User: How does a binder grip a patch where exposed leucines and a tyrosine sit among polar and charged side chains? That is the problem at this site on molybdenum cofactor biosynthesis protein B from Bacillus cereus.

The target: MSVTEHKKQAPKEVRCKIVTISDTRTEETDKSGQLLHELLKEAGHKVTSYEIVKDDKESIQQAVLAGYHKEDVDVVLTNGGTGITKRDVTIEAVSALLDKEIVGFGELFRMISYLEDIGSSAMLSRAIGGTIGRKVVFSMPGSSGAVRLAMNKLILPELGHITFELHRQ

The starting nanobody: QVQLVESGGGLVQPGGSLRLSCAASGFTFSNHIMTWVRQAPGKGPEWIAVIFVKGVTLRTDSTKGRFTISRDNAKNTLYLQMTSLKPEDTALYYCAKDGVISEPGEYRGPGTQVTVSS

Predicted complex (target, then binder):
Amino acid sequence: MSVTEHKKQAPKEVRCKIVTISDTRTEETDKSGQLLHELLKEAGHKVTSYEIVKDDKESIQQAVLAGYHKEDVDVVLTNGGTGITKRDVTIEAVSALLDKEIVGFGELFRMISYLEDIGSSAMLSRAIGGTIGRKVVFSMPGSSGAVRLAMNKLILPELGHITFELHRQ
Amino acid sequence: QVQLVESGGGLVQPGGSLRLSCAASGFTFSNHIMTWVRQAPGKGPEWIAVIFVKGVTLRTDSTKGRFTISRDNAKNTLYLQMTSLKPEDTALYYCAKDGVISEPGEYRGPGTQVTVSS
Repeated sequence: MSVTEHKKQAPKEVRCKIVTISDTRTEETDKSGQLLHELLKEAGHKVTSYEIVKDDKESIQQAVLAGYHKEDVDVVLTNGGTGITKRDVTIEAVSALLDKEIVGFGELFRMISYLEDIGSSAMLSRAIGGTIGRKVVFSMPGSSGAVRLAMNKLILPELGHITFELHRQ
Repeated sequence: QVQLVESGGGLVQPGGSLRLSCAASGFTFSNHIMTWVRQAPGKGPEWIAVIFVKGVTLRTDSTKGRFTISRDNAKNTLYLQMTSLKPEDTALYYCAKDGVISEPGEYRGPGTQVTVSS
């Protein structure tokens, strides 16, 4: 079955968990989490779970696992903790949980970020996507610009197709 | 055909230990996330430990420090080492493939009973 045929069969509504990774943000101040919620709603998707966790490897992994275990979550989207400092542990935490990495997500994210947003600073922008069982995780930087880029250029166009493929296995 | 068969349950006194096993066949065991789940009488299923394909393990808070999940990919076997057992650990314990607990047979085994009583 071709990619085009798979897209025609994809479910219209994908159910998502948002995880914001921050030592300091609250629900009130979480602009990138709010933006994720808005973008998913505008695209016809549903946010069924949301939490803010600290920049701590086990905390991040437990939040992803909570989404993995919820029957009403198809996709986990994380934002934050993707820089290059000691506190930035999201990529390492999430990578360790993946069955398969969608290596093109990080590659295309940095390429588009270079060309359309921040130039050479994109070299410092880490992002990862991959599968955990029948579900998918995407991790992106915690800025509004990064969220808009990842969601509009990469995740939203493919989200229905990816979840359809994983549910069929 | 996918098959999951648990063993190692039984009657044990509080403070005791048990090692549960889950023998897997009919799929490439090493490529799948495996979970131990328990179901106490009159309660819904509760996941207690998970092991990911790359070997990361996570546990629920109620069993943290007492239960350890592990796997032997050469033997297609999942393990749960339980220590410091309490009466509230009494339940049917079963393994689940890929975190799916609602589809018996293909995605979870029939379970092994653990009873903690003096």

Reply: It has to cover the greasy surface while leaving polar groups with partners or water. All structures and outcomes here are computed rather than measured, so real binding may differ. Numbering is sequential along each chain, with no antibody scheme.

Initially, binder Trp47, Val50, Phe52 and Leu58 surround target Leu65. Binder Ile33 rests against target Tyr68, which also hydrogen-bonds to the CDR3 backbone. Each step is compared with the best design so far, the baseline.

User: What is the verdict on V50Q+F52V?

Reply: Strongly detrimental, by prediction. Both CDR2 residues touch target Leu65 in the baseline, and binder Phe52 also reaches target Leu97. The variant has no reliable placement. Adding a polar amide and removing a ring probably spoils the hydrophobic fit, though the two effects can't be separated.

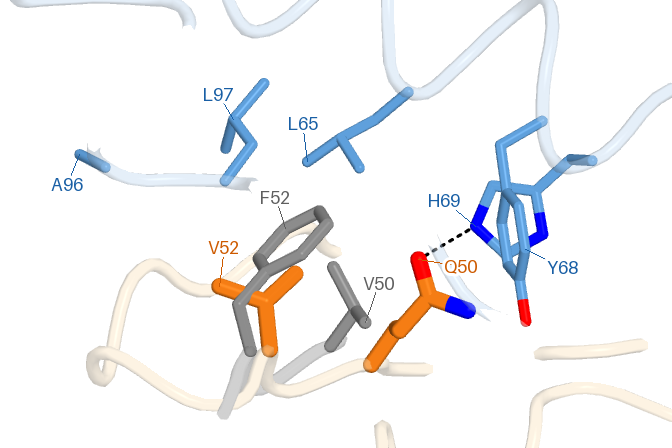
V50Q and F52V near target Leu65, His69 and Leu97, with old side chains gray, new ones orange and target residues blue. In every panel, a dashed line is a polar contact in that particular model; only those that persist from model to model count as bonds in the text.

User: Does F52L+V53E+L58Q raise, lower or preserve binding?

Reply: It lowers predicted binding sharply, leaving the pose uncertain. In CDR2, Phe52 and Leu58 share target Leu65, which smaller or more polar replacements may cover poorly. Binder Val53 only grazes target Asp99, but a glutamate there could repel it.

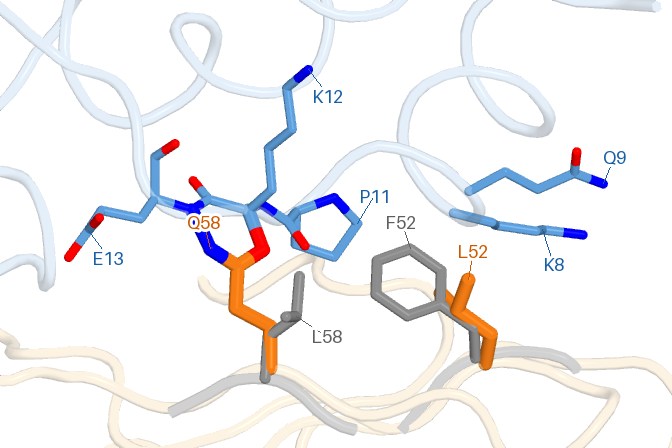
F52L and L58Q with target Lys8, Gln9 and Pro11, the baseline overlaid on the variant's pose.

User: Is E103W an improvement over the baseline?

Reply: No, it's predicted to be on par, so the baseline stays. Neither side chain makes a lasting target contact from this CDR3 position. Binder Arg59 loses its backbone hydrogen bond to target Gln62, and binder Lys64 its salt bridge to target Glu58, suggesting that these links matter little.

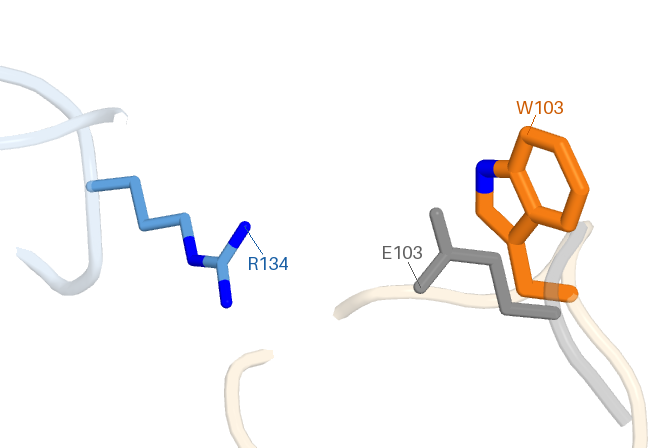
E103W shown with target Arg134.

User: I need a binder at least as good as the baseline. Does I33F+P104E clear that bar?

Reply: No, it's predicted to fall far short, with no dependable pose. Ile33 in CDR1 fits against target Tyr68, Asp99 and Ile132, where a phenyl ring may be too bulky. Binder Pro104 has no stable contact, but replacing it could loosen CDR3.

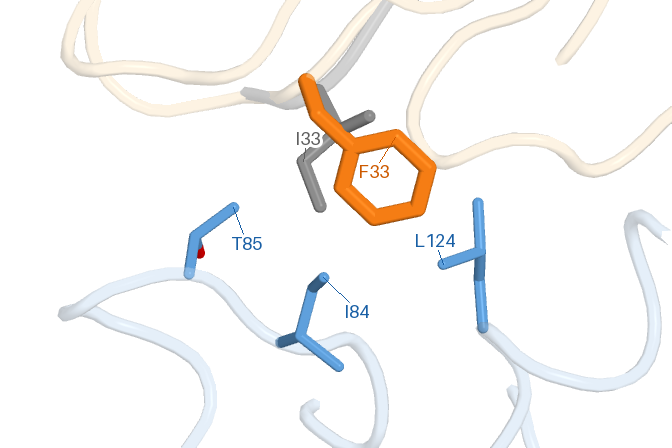
I33F with target Ile84, Thr85 and Leu124, the baseline overlaid on the variant's pose.

User: What happens to affinity with T35Q+V53R+D98L?

Reply: Predicted affinity falls steeply. Binder Thr35 and Val53 only brush target His69 and Asp99, respectively, while the backbone of binder Asp98 hydrogen-bonds to target Tyr68. Larger side chains might crowd these spots, but without a trustworthy pose the cause stays open.

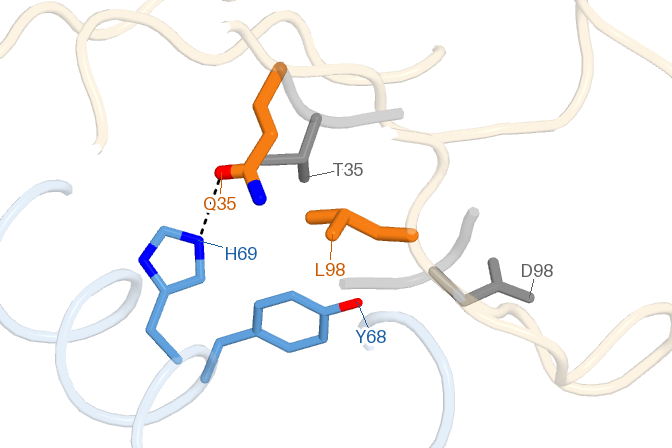
T35Q and D98L near target Tyr68 and His69.

User: Your verdict on I33W+K54V+G99I?

Reply: Heavily detrimental in the prediction, which finds no convincing pose. Binder Ile33 and Gly99 both engage target Tyr68, and binder Lys54 hydrogen-bonds to the backbone of target Ser95. Tryptophan may overfill its space, valine lacks lysine's reach, and isoleucine restricts a backbone that glycine leaves flexible.

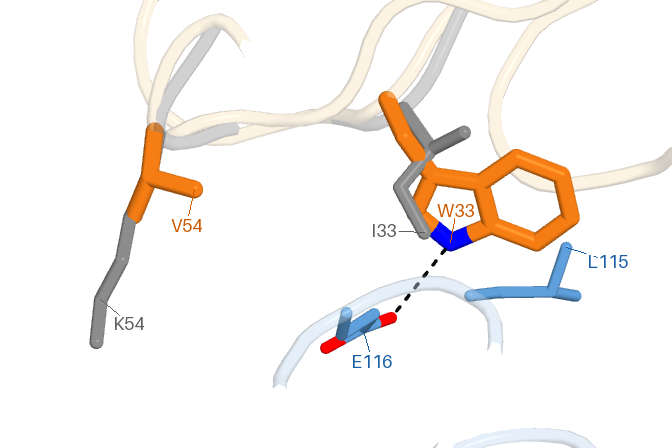
I33W and K54V with target Leu115 and Glu116, the baseline overlaid on the variant's pose.

User: Tell me whether V50R+V56W raises, lowers or preserves binding.

Reply: It greatly lowers expected binding. In CDR2, Val50 meets target Leu65, and Val56 lies against target Ala96 and Leu97. The variant can't be placed reliably, perhaps because it brings a charge and a large ring into snug, nonpolar spaces.

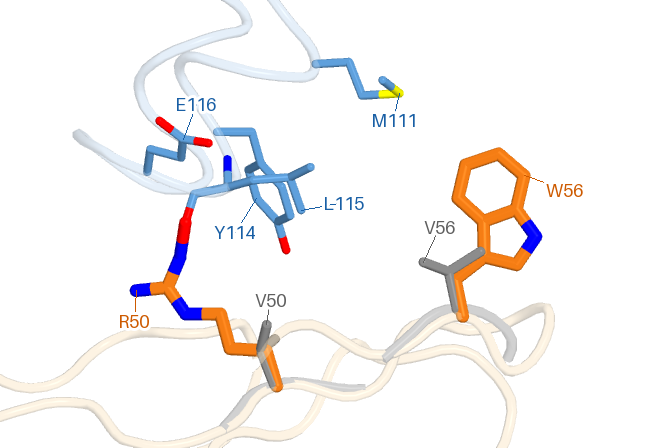
V50R and V56W with target Met111, Tyr114 and Leu115, the baseline overlaid on the variant's pose.

User: Does L58F+E106Q improve on the baseline?

Reply: Yes, it's a predicted improvement and becomes the baseline. Leu58 in CDR2 touches target Gln61 and Leu65; phenylalanine keeps both and adds target Gln62 and Leu97. Nearby, binder Phe52 gains target Ile132, while binder Val50 leaves target Leu65. Binder position 106 has no lasting contact before or after, so the broader ring is the likelier cause, though this step doesn't isolate it.

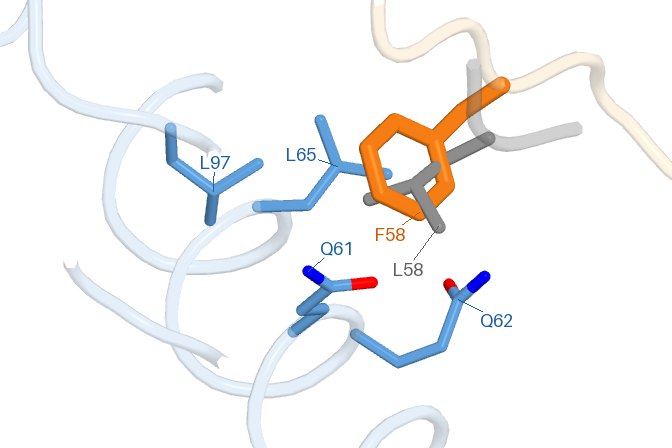
L58F among target Gln61, Gln62, Leu65 and Leu97.

User: Is V56L+G99W at least as good as that baseline?

Reply: No, it's computed to be far worse, with no settled pose. Binder Val56 sits against target Ala96 and Leu97, and the backbone of binder Gly99 bonds to target Tyr68. Tryptophan could obstruct that close approach, although the longer leucine may also contribute.

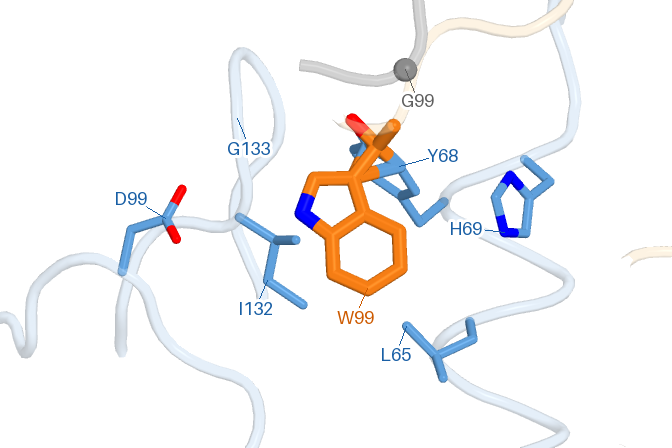
G99W with target Leu65, Tyr68 and His69.

User: How does affinity respond to I33P+D98N+V100S?

Reply: Predicted affinity rises slightly, and all three mutations carry forward. In CDR1, Pro33 keeps target Tyr68 and Asp99 and trades target Ile132 for Gly133. In CDR3, Ser100 hydrogen-bonds to target Arg134, which valine merely touched. Binder Asn98 retains the backbone bond to target Tyr68 and removes a negative charge near target Asp99. Binder Thr35 also gains a hydrogen bond to target His69. No single mutation can be credited.

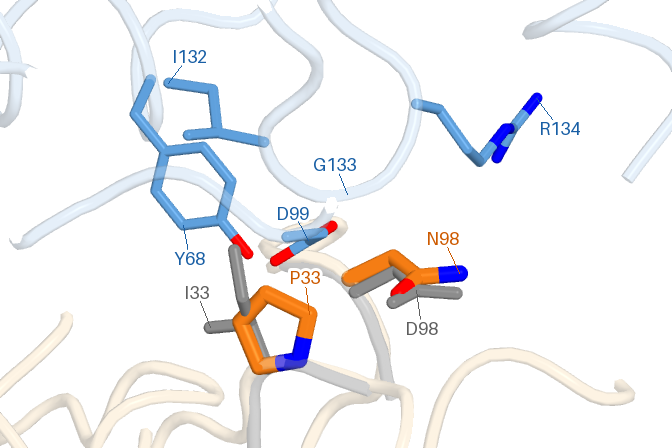
I33P and D98N near target Tyr68, Asp99, Gly133 and Arg134.

User: Verdict on F58R+N98D+G99I?

Reply: Predicted to be severely detrimental, and the binder's position becomes uncertain. Binder Phe58 covers target Leu65 and Leu97, an unpromising place for arginine's charge. Binder Asn98 and Gly99 hold target Tyr68 through their backbone, which a branched isoleucine might distort.

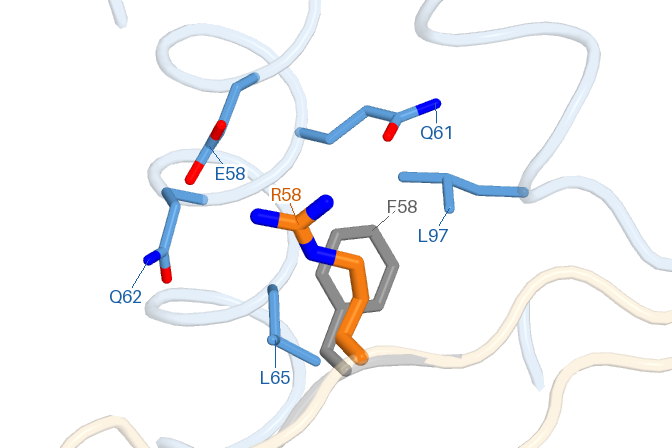
F58R with target Gln61, Leu65 and Leu97.

User: Is binding raised, lowered or preserved by P33F+N98D?

Reply: Modelled binding is much lower, with no credible pose. Binder Pro33 tucks against target Tyr68, Asp99 and Gly133, and binder Asn98 touches target Gly133 and Arg134. Crowding at binder position 33 would fit the earlier aromatic variants, but this pair alone can't exclude the restored charge.

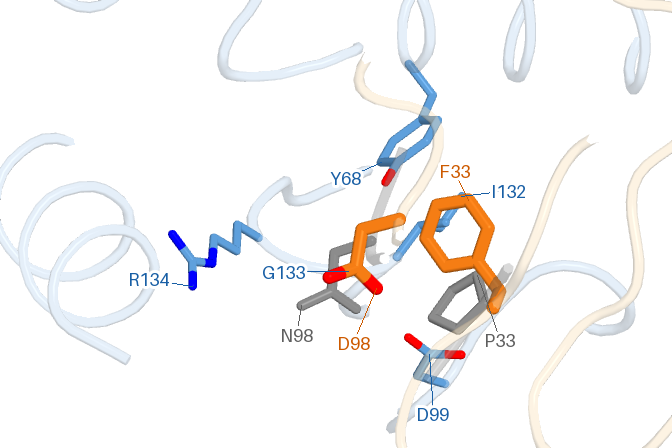
P33F and N98D near target Tyr68, Asp99 and Arg134.

User: Is K54Y+N98A an improvement?

Reply: No, the prediction is a long way backward and gives no secure placement. Tyrosine may lose the bond from binder Lys54 to the backbone of target Ser95. Alanine could keep binder Asn98's backbone bond to target Tyr68, but offers less surface to target Gly133 and Arg134.

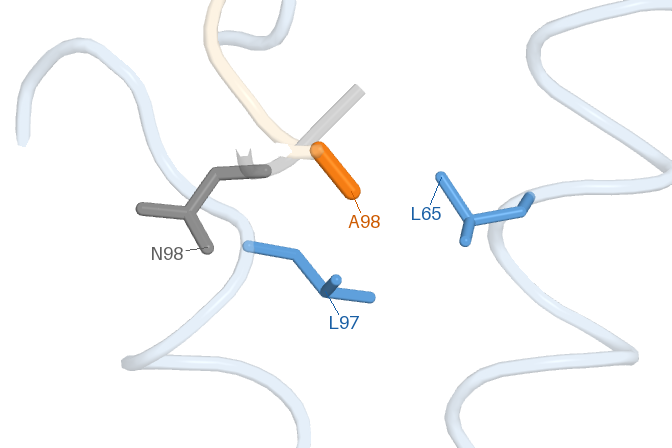
N98A with target Leu65 and Leu97, the baseline overlaid on the variant's pose.

User: Does P33M+K54T+Y107Q meet the bar the baseline sets?

Reply: No, it's predicted to miss widely. All three binder loops change: Pro33 beside target Tyr68, Lys54 at target Ser95, and Tyr107, which lies against target Arg134 and bonds to the backbone of target Gln169. Disturbing them together may be too much, but the pose is too doubtful to show which matters.

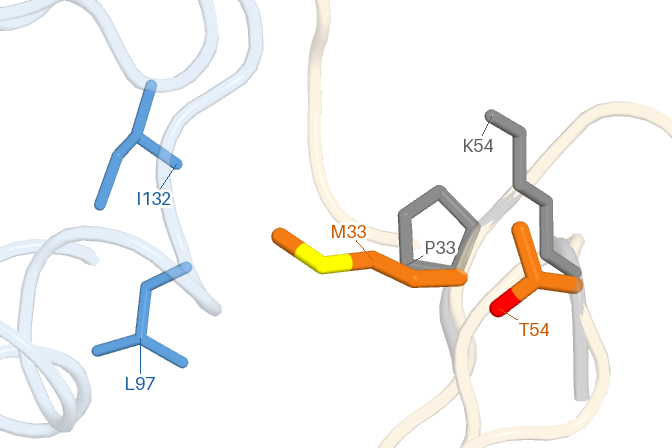
P33M and K54T with target Leu97 and Ile132, the baseline overlaid on the variant's pose.

User: What does F58L alone do to affinity?

Reply: Computed affinity drops sharply. Leucine still touches target Gln61 and Leu65 but no longer reaches Leu97. Binder Phe52 also loses target Tyr68, and binder Thr35 its hydrogen bond to target His69. This reversal isolates the ring's value in this baseline: it seems to bridge the two target leucines and help seat the rest of the interface.

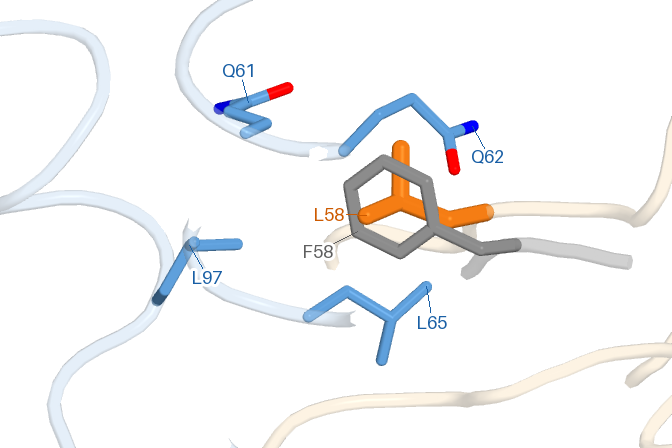
F58L among target Gln61, Gln62, Leu65 and Leu97.

User: And the verdict on F52L+V53R+I101N?

Reply: Very detrimental, as modelled, with the pose unresolved. Binder Phe52 spans target Leu65, Tyr68 and Leu97, while binder Val53 meets target Asp99 and binder Ile101 meets target His69. Lost nonpolar contact may outweigh any attraction between the new arginine and that aspartate.

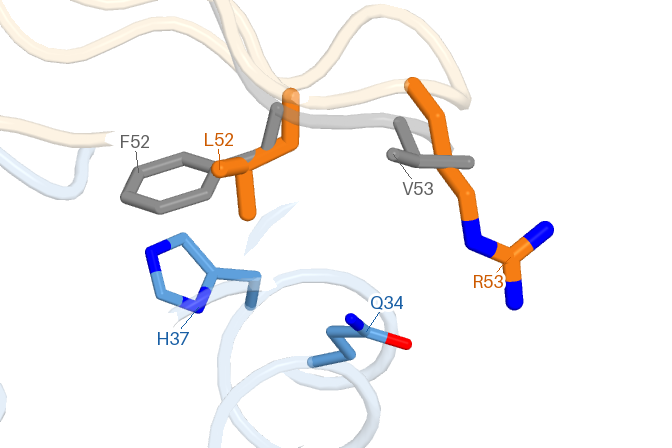
F52L and V53R with target Gln34 and His37, the baseline overlaid on the variant's pose.

User: Does N98D by itself raise, lower or preserve binding?

Reply: It raises predicted binding and joins the baseline. Both residues bond to target Tyr68 through the backbone and touch target Gly133 and Arg134, so the contacts don't explain the gain. Attraction to that arginine is one possibility. The result suggests that the earlier variants containing N98D suffer from their other mutations, and that I33P+D98N+V100S gains despite its asparagine.

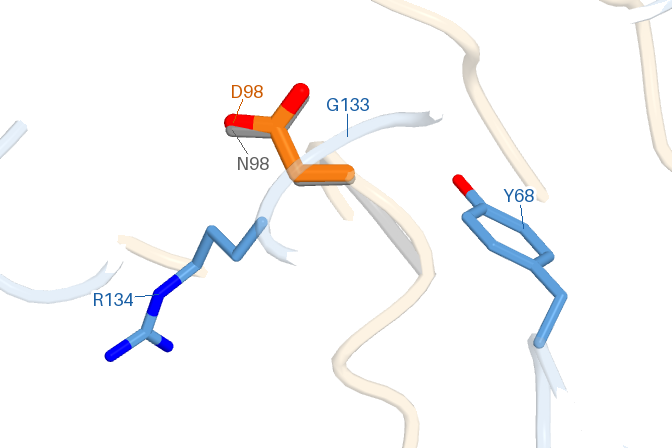
N98D beside target Tyr68, Gly133 and Arg134.

User: Is Y107R better than the baseline?

Reply: No, it's predicted to be about level, so tyrosine stays. Arginine in this CDR3 position keeps the contact with target Arg134 and the bond to the backbone of target Gln169, but brings two positive charges together. Binder Ser100 loses its hydrogen bond to target Arg134 while binder Lys54 gains one to target Ser95, changes that may roughly cancel.

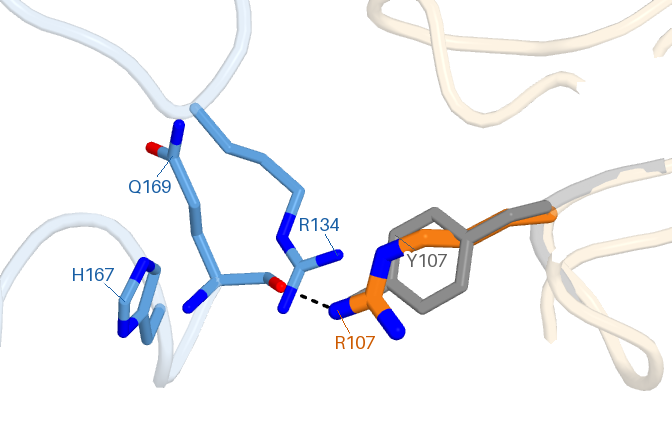
Y107R with target Arg134, His167 and Gln169.

User: Which design comes out best overall?

Reply: The one carrying I33P+L58F+V100S+E106Q, which is predicted to bind far better than the start and has a confidently modelled interface.

Its sequence: QVQLVESGGGLVQPGGSLRLSCAASGFTFSNHPMTWVRQAPGKGPEWIAVIFVKGVTFRTDSTKGRFTISRDNAKNTLYLQMTSLKPEDTALYYCAKDGSISEPGQYRGPGTQVTVSS

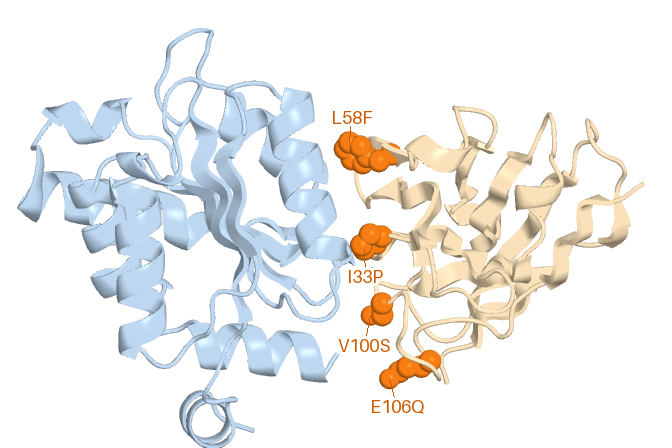
The whole complex, with the target pale blue, the binder pale orange and side chains that differ from the start as orange spheres.

User: What does this target want from a binder?

Reply: The predictions favor aromatic cover over target Leu65 and Leu97. Binder Phe58 has the clearest support, and works alongside Phe52 and framework Trp47. Around target Tyr68, they favor a compact residue such as proline at binder position 33, with binder Asp98 and Gly99 supplying backbone hydrogen bonds. Aspartate beats asparagine there in a direct comparison.

The surrounding polar groups have polar partners in the best model: binder Thr35 for target His69, binder Lys54 for the backbone of target Ser95, binder Ser102 for target Glu71, and binder Ser100 and Glu103 for target Arg134. Binder positions 103 and 107 each tolerate the one substitution tried alone.

The predictions disfavor shrinking binder Phe58 to leucine. With less certainty, because those mutations come in groups, they also argue against bulk at binder positions 33 and 99, polar or charged side chains at 50 and 58, and giving up the ring at 52 or the lysine at 54.